Substitutions in a minibinder against bacterial AhpD

The target was the bacterial alkyl hydroperoxide reductase AhpD.

Target sequence: MSTFKVPTKDEVSEGNKAIFEKLEAGLGFVPNLYASFAHNETALGDYMALQNRKSTLKAKEREVINLVVSQVNECQYCLSAHTVLGRMNGFSDEQILEIRTGQASFDKKLDALAKFVKDATVNRSKPGRESVENLFSAGYSSANLVDIIMVIGDKIISNFIHGATQVPVDFPLAPELAEVAL

Starting binder sequence: QDFEEAFEELLEKAKNAGPDDARKVLADFEELFQEFFEEHDDDDDDDDDEEFRRIALSYYLIIWRYVEELERRQ

Here is the predicted structure of the unmutated complex.
């Protein structure tokens, strides 16, 4: 039994309350995962600053990273949230399922990205040199590589928060992958 | 703004539907959203796309939460 409680707006600092109000305005609610950061005064704001930093990556590319990392880490919350965000960034359901396996056969540049991200995440920061070379050969720059790593780190934080706390998923549940092994 | 009015119409349709029809409204929403990408797929200009995605996300989640409420009452 987890004793972790999702804080309500009345239970958090004034700084966190302001962030909750912005999330309500932008999304229509405060996602439980973001609310979970609000047990201290600064973690939520710092995490959102990290997540919202200016990036050289397009929104589609960030969602590929989010889906791959979340599948490797088996985070149902983040898989569910990023399935919605993947759709909102133009991916079909079949494309999202494929991305979750660490590949994107429909787009050579995204395929190199998904494969690199899976390699880096599975191997805990030690991607093979081939996957790094393939990333650059597909057209990614050194600046892109730094931003890719920043997104991996961002999503690992969210995956770990959910894995440890098991707060209720408040997004449509992502489907299970087919029986074909990842 | 045409997409926002269409999204509001879908929300009202979901509010007036039974559980099975409300679920179909979500499918209609997803189809409308994909139509946007077909009309605005010019890769390099993200400002209008970002506002559209934010608005679309908000409406989608509102409709989805409403559908979940209906299905739970069954």
């Amino acid at each position: 039994m987890s004793t972790f409680k999702v804080p309500t707006k009345d239970e958090v600092s004034e700084g966190n309350k302001a962030i909750f109000e912005k999330l309500e305005a932008g999304l229509g609610f405060v996602p439980n995962l973001y609310a979970s950061f609000a047990h201290n005064e600064t973690a939520l704001g710092d995490y959102m600053a990290l997540q919202n930093r200016k990036s050289t990556l397009k929104a589609k590319e960030r969602e590929v990273i989010n889906l791959v990392v979340s599948q490797v880490n088996e985070c149902q919350y983040c898989l569910s949230a990023h399935t919605v965000l993947g759709r909102m960034n133009g991916f079909s359901d079949e494309q999202i399922l494929e991305i979750r396996t660490g590949q994107a056969s429909f787009d050579k540049k995204l395929d190199a990205l998904a494969k690199f991200v899976k390699d880096a995440t599975v191997n805990r920061s030690k991607p093979g040199r081939e996957s790094v070379e393939n990333l650059f050969s597909a057209g990614y720059s050194s600046a892109n590589l730094v931003d890719i790593i920043m997104v991996i780190g961002d999503k690992i934080i969210s995956n770990f928060i959910h894995g440890a706390t098991q707060v209720p998923v408040d997004f449509p549940l992502a489907p299970e992958l087919a029986e074909v092994a990842l | 703004q045409d997409f926002e009015e269409a999204f509001e119409e879908l929300l009202e349709k979901a509010k007036n539907a039974g559980p099975d029809d409300a679920r179909k409204v979500l499918a209609d929403f997803e189809e409308l959203f994909q139509e946007f990408f077909e009309e605005h797929d010019d890769d390099d200009d993200d400002d209008d796309d970002e506002e559209f995605r934010r608005i679309a996300l908000s409406y989608y989640l509102i409709i989805w939460r409403y559908v979940e409420e209906l299905e739970r009452r069954q």

All structures and changes in binding described here came from calculation, not experiment.

Design 1. Arg65Tyr replaced an arginine in the binder's third helix that lay against target Phe29. The result was a large predicted loss, and the starting design remained the parent. The variant could not be placed reliably on the target, so any explanation is tentative, but a rigid ring may not fit where the flexible arginine did.

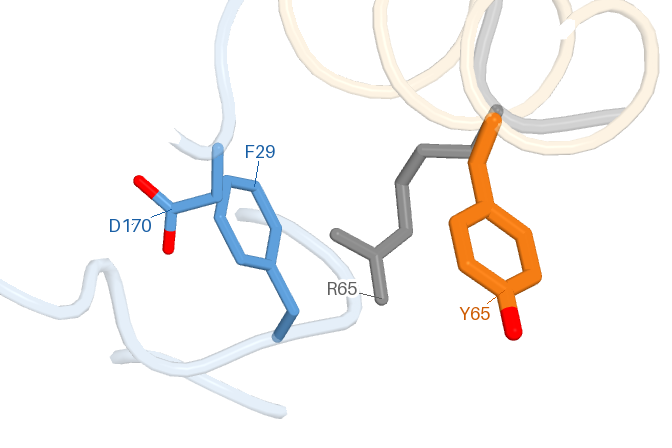
Arg65Tyr with target Phe29 and Asp170; in all close-ups the old side chain is gray, the new one orange and the target's residues blue. In every panel, a dashed line is a polar contact in that particular model; the description keeps to bonds found in a majority of the models.

Design 2. Gln34Glu altered a residue in the binder's second helix that only grazed target Arg87, Gly90 and Phe91. The calculation favored it, and it became the new parent. The glutamate made no persistent contact with the target in this model, so the contacts did not explain the gain, although a negative charge near Arg87 may have helped.

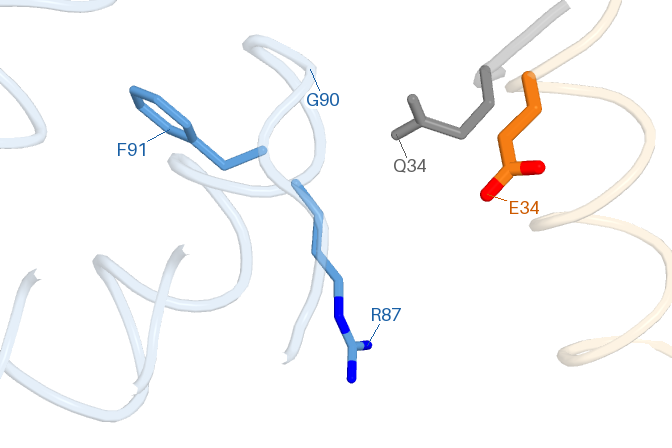
Gln34Glu with target Arg87, Gly90 and Phe91.

Design 3. Asp45Gln removed a charge from the binder's acidic loop, where the aspartate brushed target Ala59. This design ranked far worse and was dropped. The glutamine had no lasting target contact. Binder Phe37 picked up target Met88, but the hydrogen bonds from binder Arg53 to target Asn89 and from binder Tyr60 to target Arg87 disappeared. Such distant effects suggested that the loop influenced how the whole binder sat.

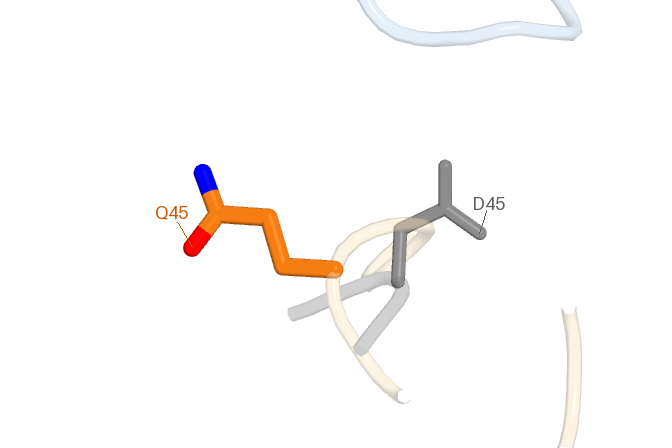
Asp45Gln, with the old binder laid onto the new pose and no target residue close enough to be drawn.

Design 4. Phe29Met changed a second-helix residue of the binder that was in marginal contact with target Met88. It gave a predicted loss, and the parent was kept. The methionine did not maintain even that light contact. The larger, stiffer phenyl ring may have been better at supporting the binder's helices beside Met88.

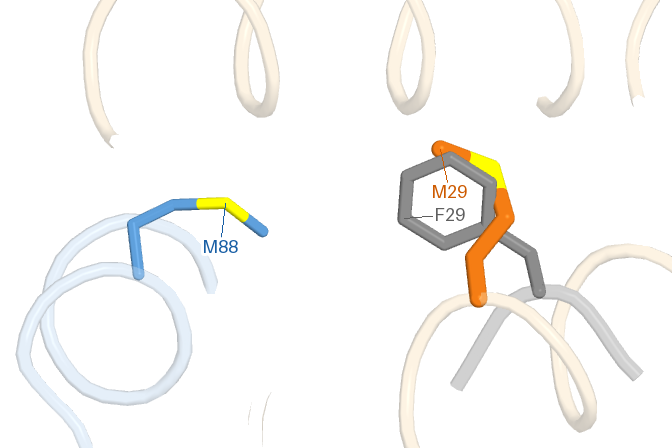
Phe29Met with target Met88.

Design 5. Phe33Tyr added a hydroxyl to a second-helix ring that rested on target Arg87 and Met88. Predicted binding was essentially unchanged, so the substitution was not carried forward. The tyrosine stayed against Met88 and hydrogen-bonded to its backbone, while binder Asp45 gained a bond to the backbone of target Ala59. However, the ring left Arg87, binder Leu57 left Met88, and binder Tyr60 lost its bond to Arg87. These gains and losses apparently cancelled.

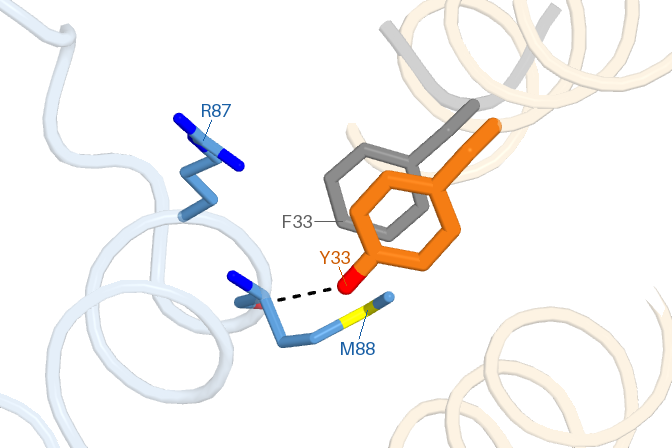
Phe33Tyr with target Arg87 and Met88.

Design 6. Arg53Glu reversed the charge of a third-helix side chain that lay along target Met88 and Asn89 and hydrogen-bonded to the latter. The calculation disfavored it, and the arginine was retained. Glutamate still touched both residues but made no hydrogen bond, probably because it is shorter and cannot act as a donor as arginine does.

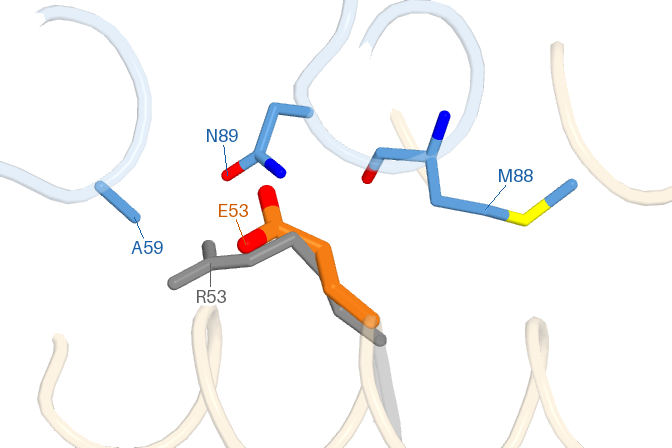
Arg53Glu with target Ala59, Met88 and Asn89.

Design 7. Phe29Ile put a branched side chain in place of the binder ring that skimmed target Met88. A large predicted loss followed, leaving the parent in place. The isoleucine made no consistent target contact. Binder Tyr60 lost its bond to target Arg87, while binder Phe37 reached target Met88 and binder Ser58 bonded to the backbone of target Gly26. As with methionine, losing the ring may have disturbed the binder's own packing, here enough to shift the interface.

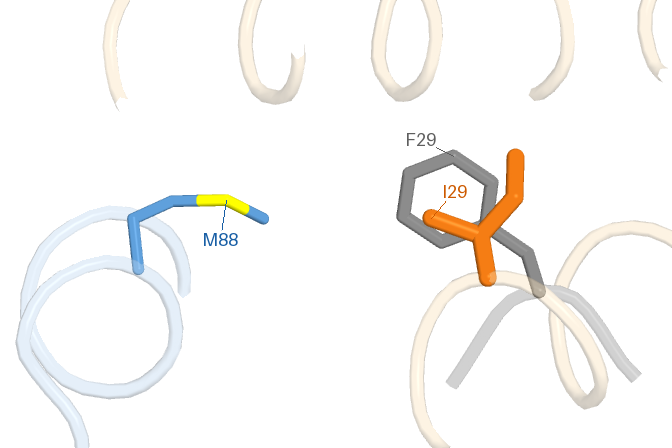
Phe29Ile with target Met88.

Design 8. Glu30Phe replaced a second-helix glutamate that formed a salt bridge with target Arg87. It ranked better and became the parent, with Glu34 carried along. The new ring lay against target Arg87 and Met88, binder Phe29 closed onto Met88, and binder Asp45 bonded to the backbone of target Ala59. Binder Phe33 and Tyr60 gave up their contact and hydrogen bond, respectively, with Arg87. Covering these long target side chains was probably worth more than an exposed ion pair. The change also removed a negative charge that had sat near target Asp93 in the starting design.

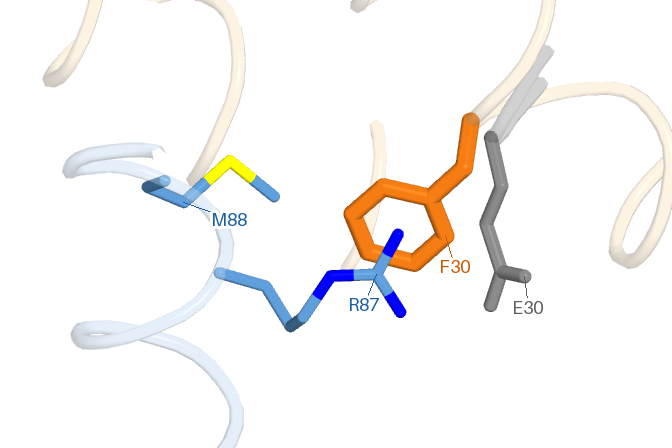
Glu30Phe with target Arg87 and Met88.

Design 9. Phe29His changed the binder ring that now sat firmly against target Met88. The outcome was a predicted loss, and phenylalanine stayed. Histidine preserved the contact, so the difference probably lay in its quality: a smaller, polar ring is a poorer partner for methionine and for the binder's own hydrophobic residues.

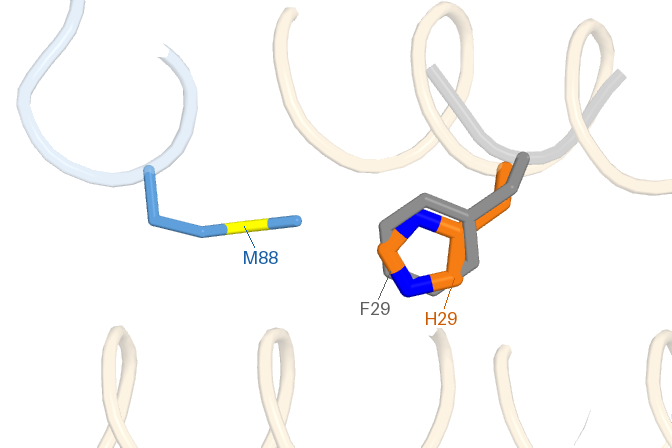
Phe29His with target Met88.

Design 10. Ala56Leu enlarged a third-helix residue at the fringe of target Met88. It was strongly disfavored by the calculation and was discarded. The leucine was no better engaged with Met88, although binder Phe37 gained a contact there. The contacts did not account for so large a loss; crowding between the binder's helices was one possibility.

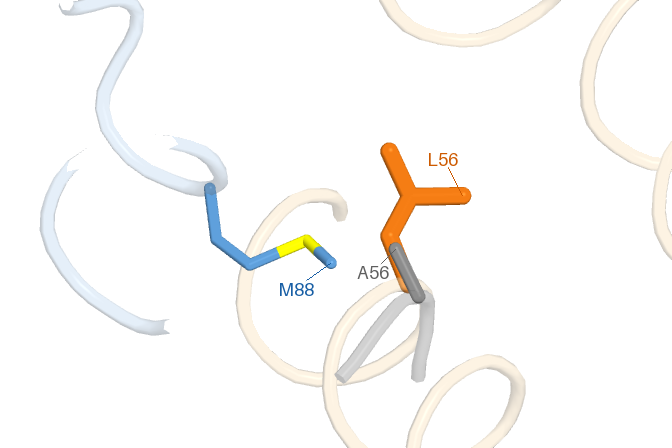
Ala56Leu with target Met88.

Design 11. Phe30Arg placed a positive charge where the binder's ring covered target Arg87 and Met88. This ranked worse than the parent, which was retained. The arginine formed a salt bridge with target Asp93 but came close to the like-charged Arg87, and binder Phe29 lost its contact with Met88. As with glutamate here, an ion pair seemed a poor exchange for nonpolar coverage.

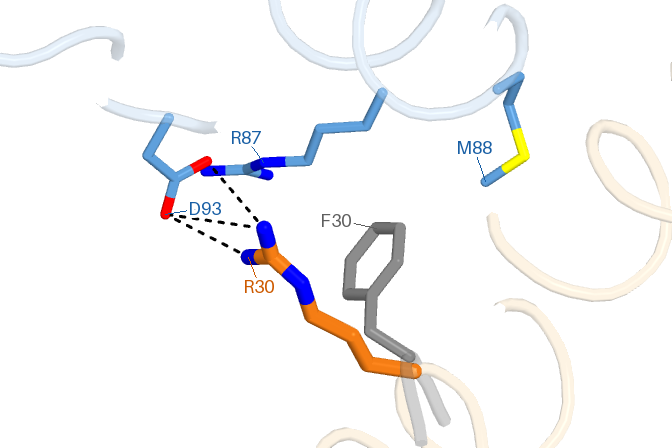
Phe30Arg with target Arg87, Met88 and Asp93.

Design 12. Phe37Leu shortened a second-helix side chain that lay over target Asn89 and Gly90. The calculation disfavored the change, and it was set aside. Leucine only grazed target Met88 and Gly90. In the binder's loop, the hydrogen bonds from the Asp43 backbone to target Lys58 and from Asp45 to the backbone of target Ala59 were also lost. A flat ring probably suited the backbone exposed at glycine and may have helped to position the loop.

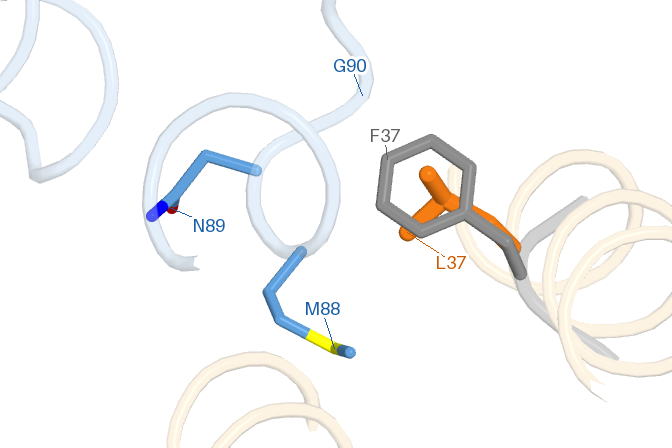
Phe37Leu with target Met88, Asn89 and Gly90.

Design 13. Trp64Tyr altered the large third-helix ring that spanned target Asp170, Phe171 and Pro172. It brought a predicted loss, so tryptophan was kept. Tyrosine held on to Phe171 and Pro172 but not Asp170, suggesting that a single ring offered too little surface to this target loop.

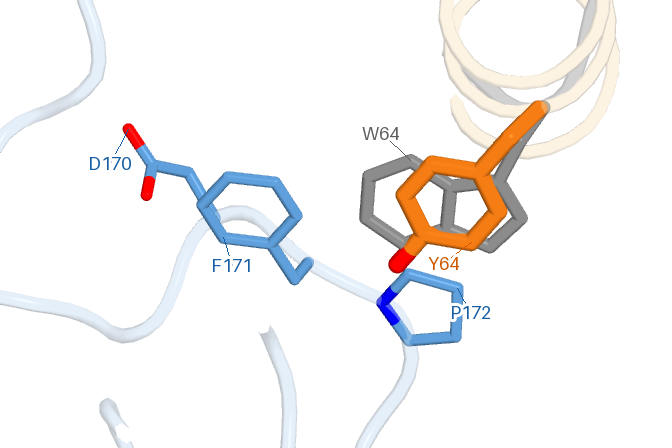
Trp64Tyr with target Asp170, Phe171 and Pro172.

Design 14. Phe37Val put a small, branched residue in place of the binder ring over target Asn89 and Gly90. It ranked worse and was not kept. Valine had no stable contact with the target, and binder Asp43 and Asp45 lost the same hydrogen bonds as with leucine, although binder Ser58 came against target Leu27. The repeated pattern suggested that this position needed the ring's reach as well as its hydrophobicity.

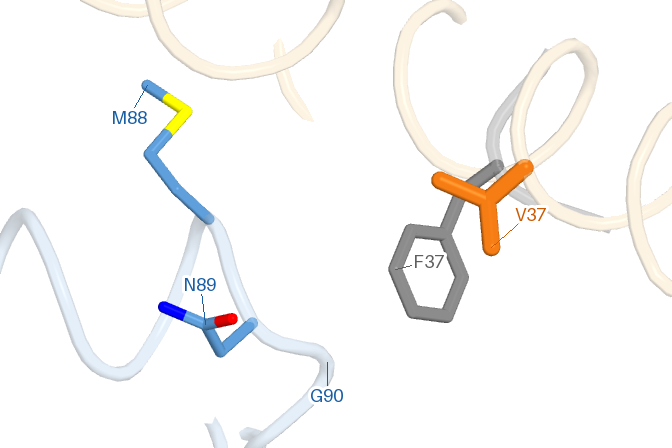
Phe37Val with target Met88, Asn89 and Gly90.

Design 15. Arg53Tyr exchanged the binder arginine that touched target Met88 and hydrogen-bonded to Asn89 for an aromatic residue. The predicted loss was large, and the parent stood. Tyrosine remained against Asn89 but lost both the bond and the Met88 contact. Together with the glutamate result, this pointed to a need for a long, flexible donor that could follow the target's surface.

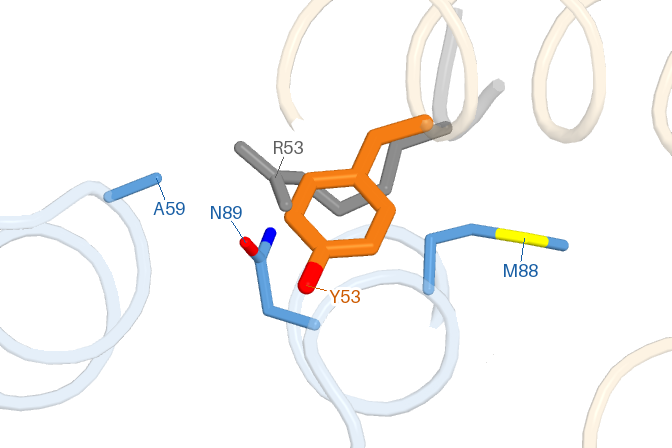
Arg53Tyr with target Ala59, Met88 and Asn89.

Design 16. Trp64Phe reduced the binder's indole over target Asp170, Phe171 and Pro172 to a phenyl ring. It was disfavored by the calculation and went no further. Phenylalanine touched the same residues, and binder Tyr60 reached target Pro172, but binder Asp45 lost its bond to target Ala59. Since tyrosine had also ranked worse, the breadth of the indole probably mattered more than simply reaching each neighbor.

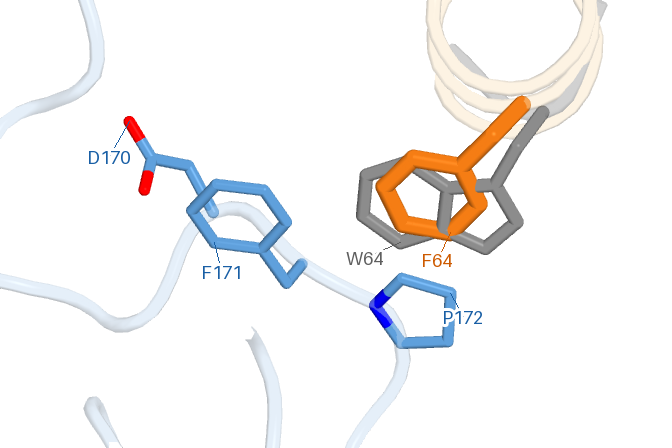
Trp64Phe with target Asp170, Phe171 and Pro172.

Design 17. Ser58Lys lengthened a third-helix residue of the binder that made only glancing contact with target Gly26 and Leu27. This produced a predicted gain and was adopted. The lysine lay along both residues and hydrogen-bonded to the backbone of target Ala25, while binder Phe33 regained contact with target Arg87. Its methylene chain probably supplied packing that serine could not, and its amine suited the free carbonyls at the end of a target helix.

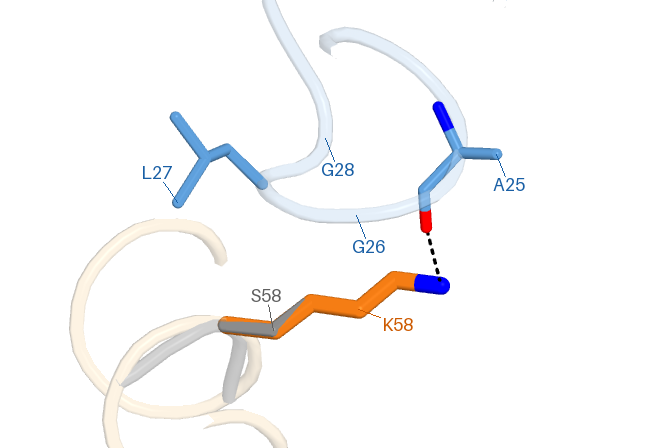
Ser58Lys with target Ala25, Gly26, Leu27 and Gly28.

The best design overall was design 17, which carried Glu30Phe+Gln34Glu+Ser58Lys and ranked far better than the start. Its interface was predicted with confidence, and in this model binder Glu34 formed a salt bridge with target Arg87.

Final binder sequence: QDFEEAFEELLEKAKNAGPDDARKVLADFFELFEEFFEEHDDDDDDDDDEEFRRIALKYYLIIWRYVEELERRQ

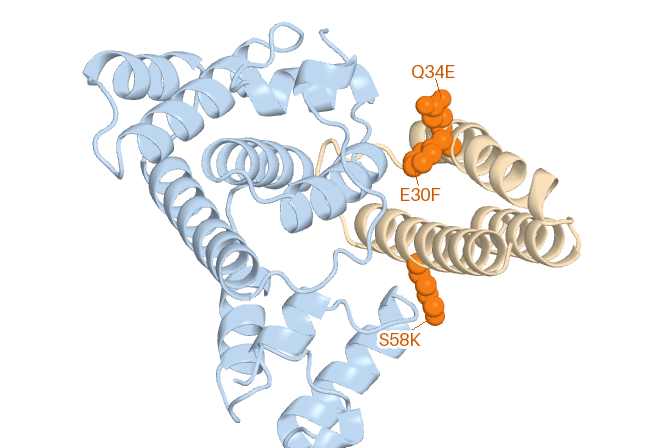
The final complex, with the target pale blue, the binder pale orange and the side chains of Glu30Phe+Gln34Glu+Ser58Lys as orange spheres.

The predictions favored a binder that surrounded target Met88 with hydrophobic side chains. Binder Phe29, Phe30 and Phe33 did this from the second helix, and Leu57 and Tyr60 from the third. Phenylalanine was preferred at 29 and 30, whereas tyrosine served about as well at 33. Target Arg87 was best met by rings at 30 and 33 with an acid at 34, and target Asn89 and Gly90 by a ring at 37. At the other end, the calculations preferred the broad Trp64 against the target's Asp170 to Pro172 loop. Binder Leu61 bridged target Phe29 and Phe171, though it, Leu57 and Tyr60 were never varied.

Around this core, the predictions favored long, flexible hydrogen-bond donors on the binder: Arg53 for target Asn89, Lys58 for the backbone of target Ala25, and Arg65, which in the final model lay against target Phe29 and bonded to the backbone of Gly28. They also favored keeping binder Asp45 beside target Ala59. The changes to avoid, by these calculations, were tyrosine at binder positions 53 or 65, leucine at 56, glutamine at 45, an acid at 53, a charge at 30, and smaller side chains at 29, 37 or 64.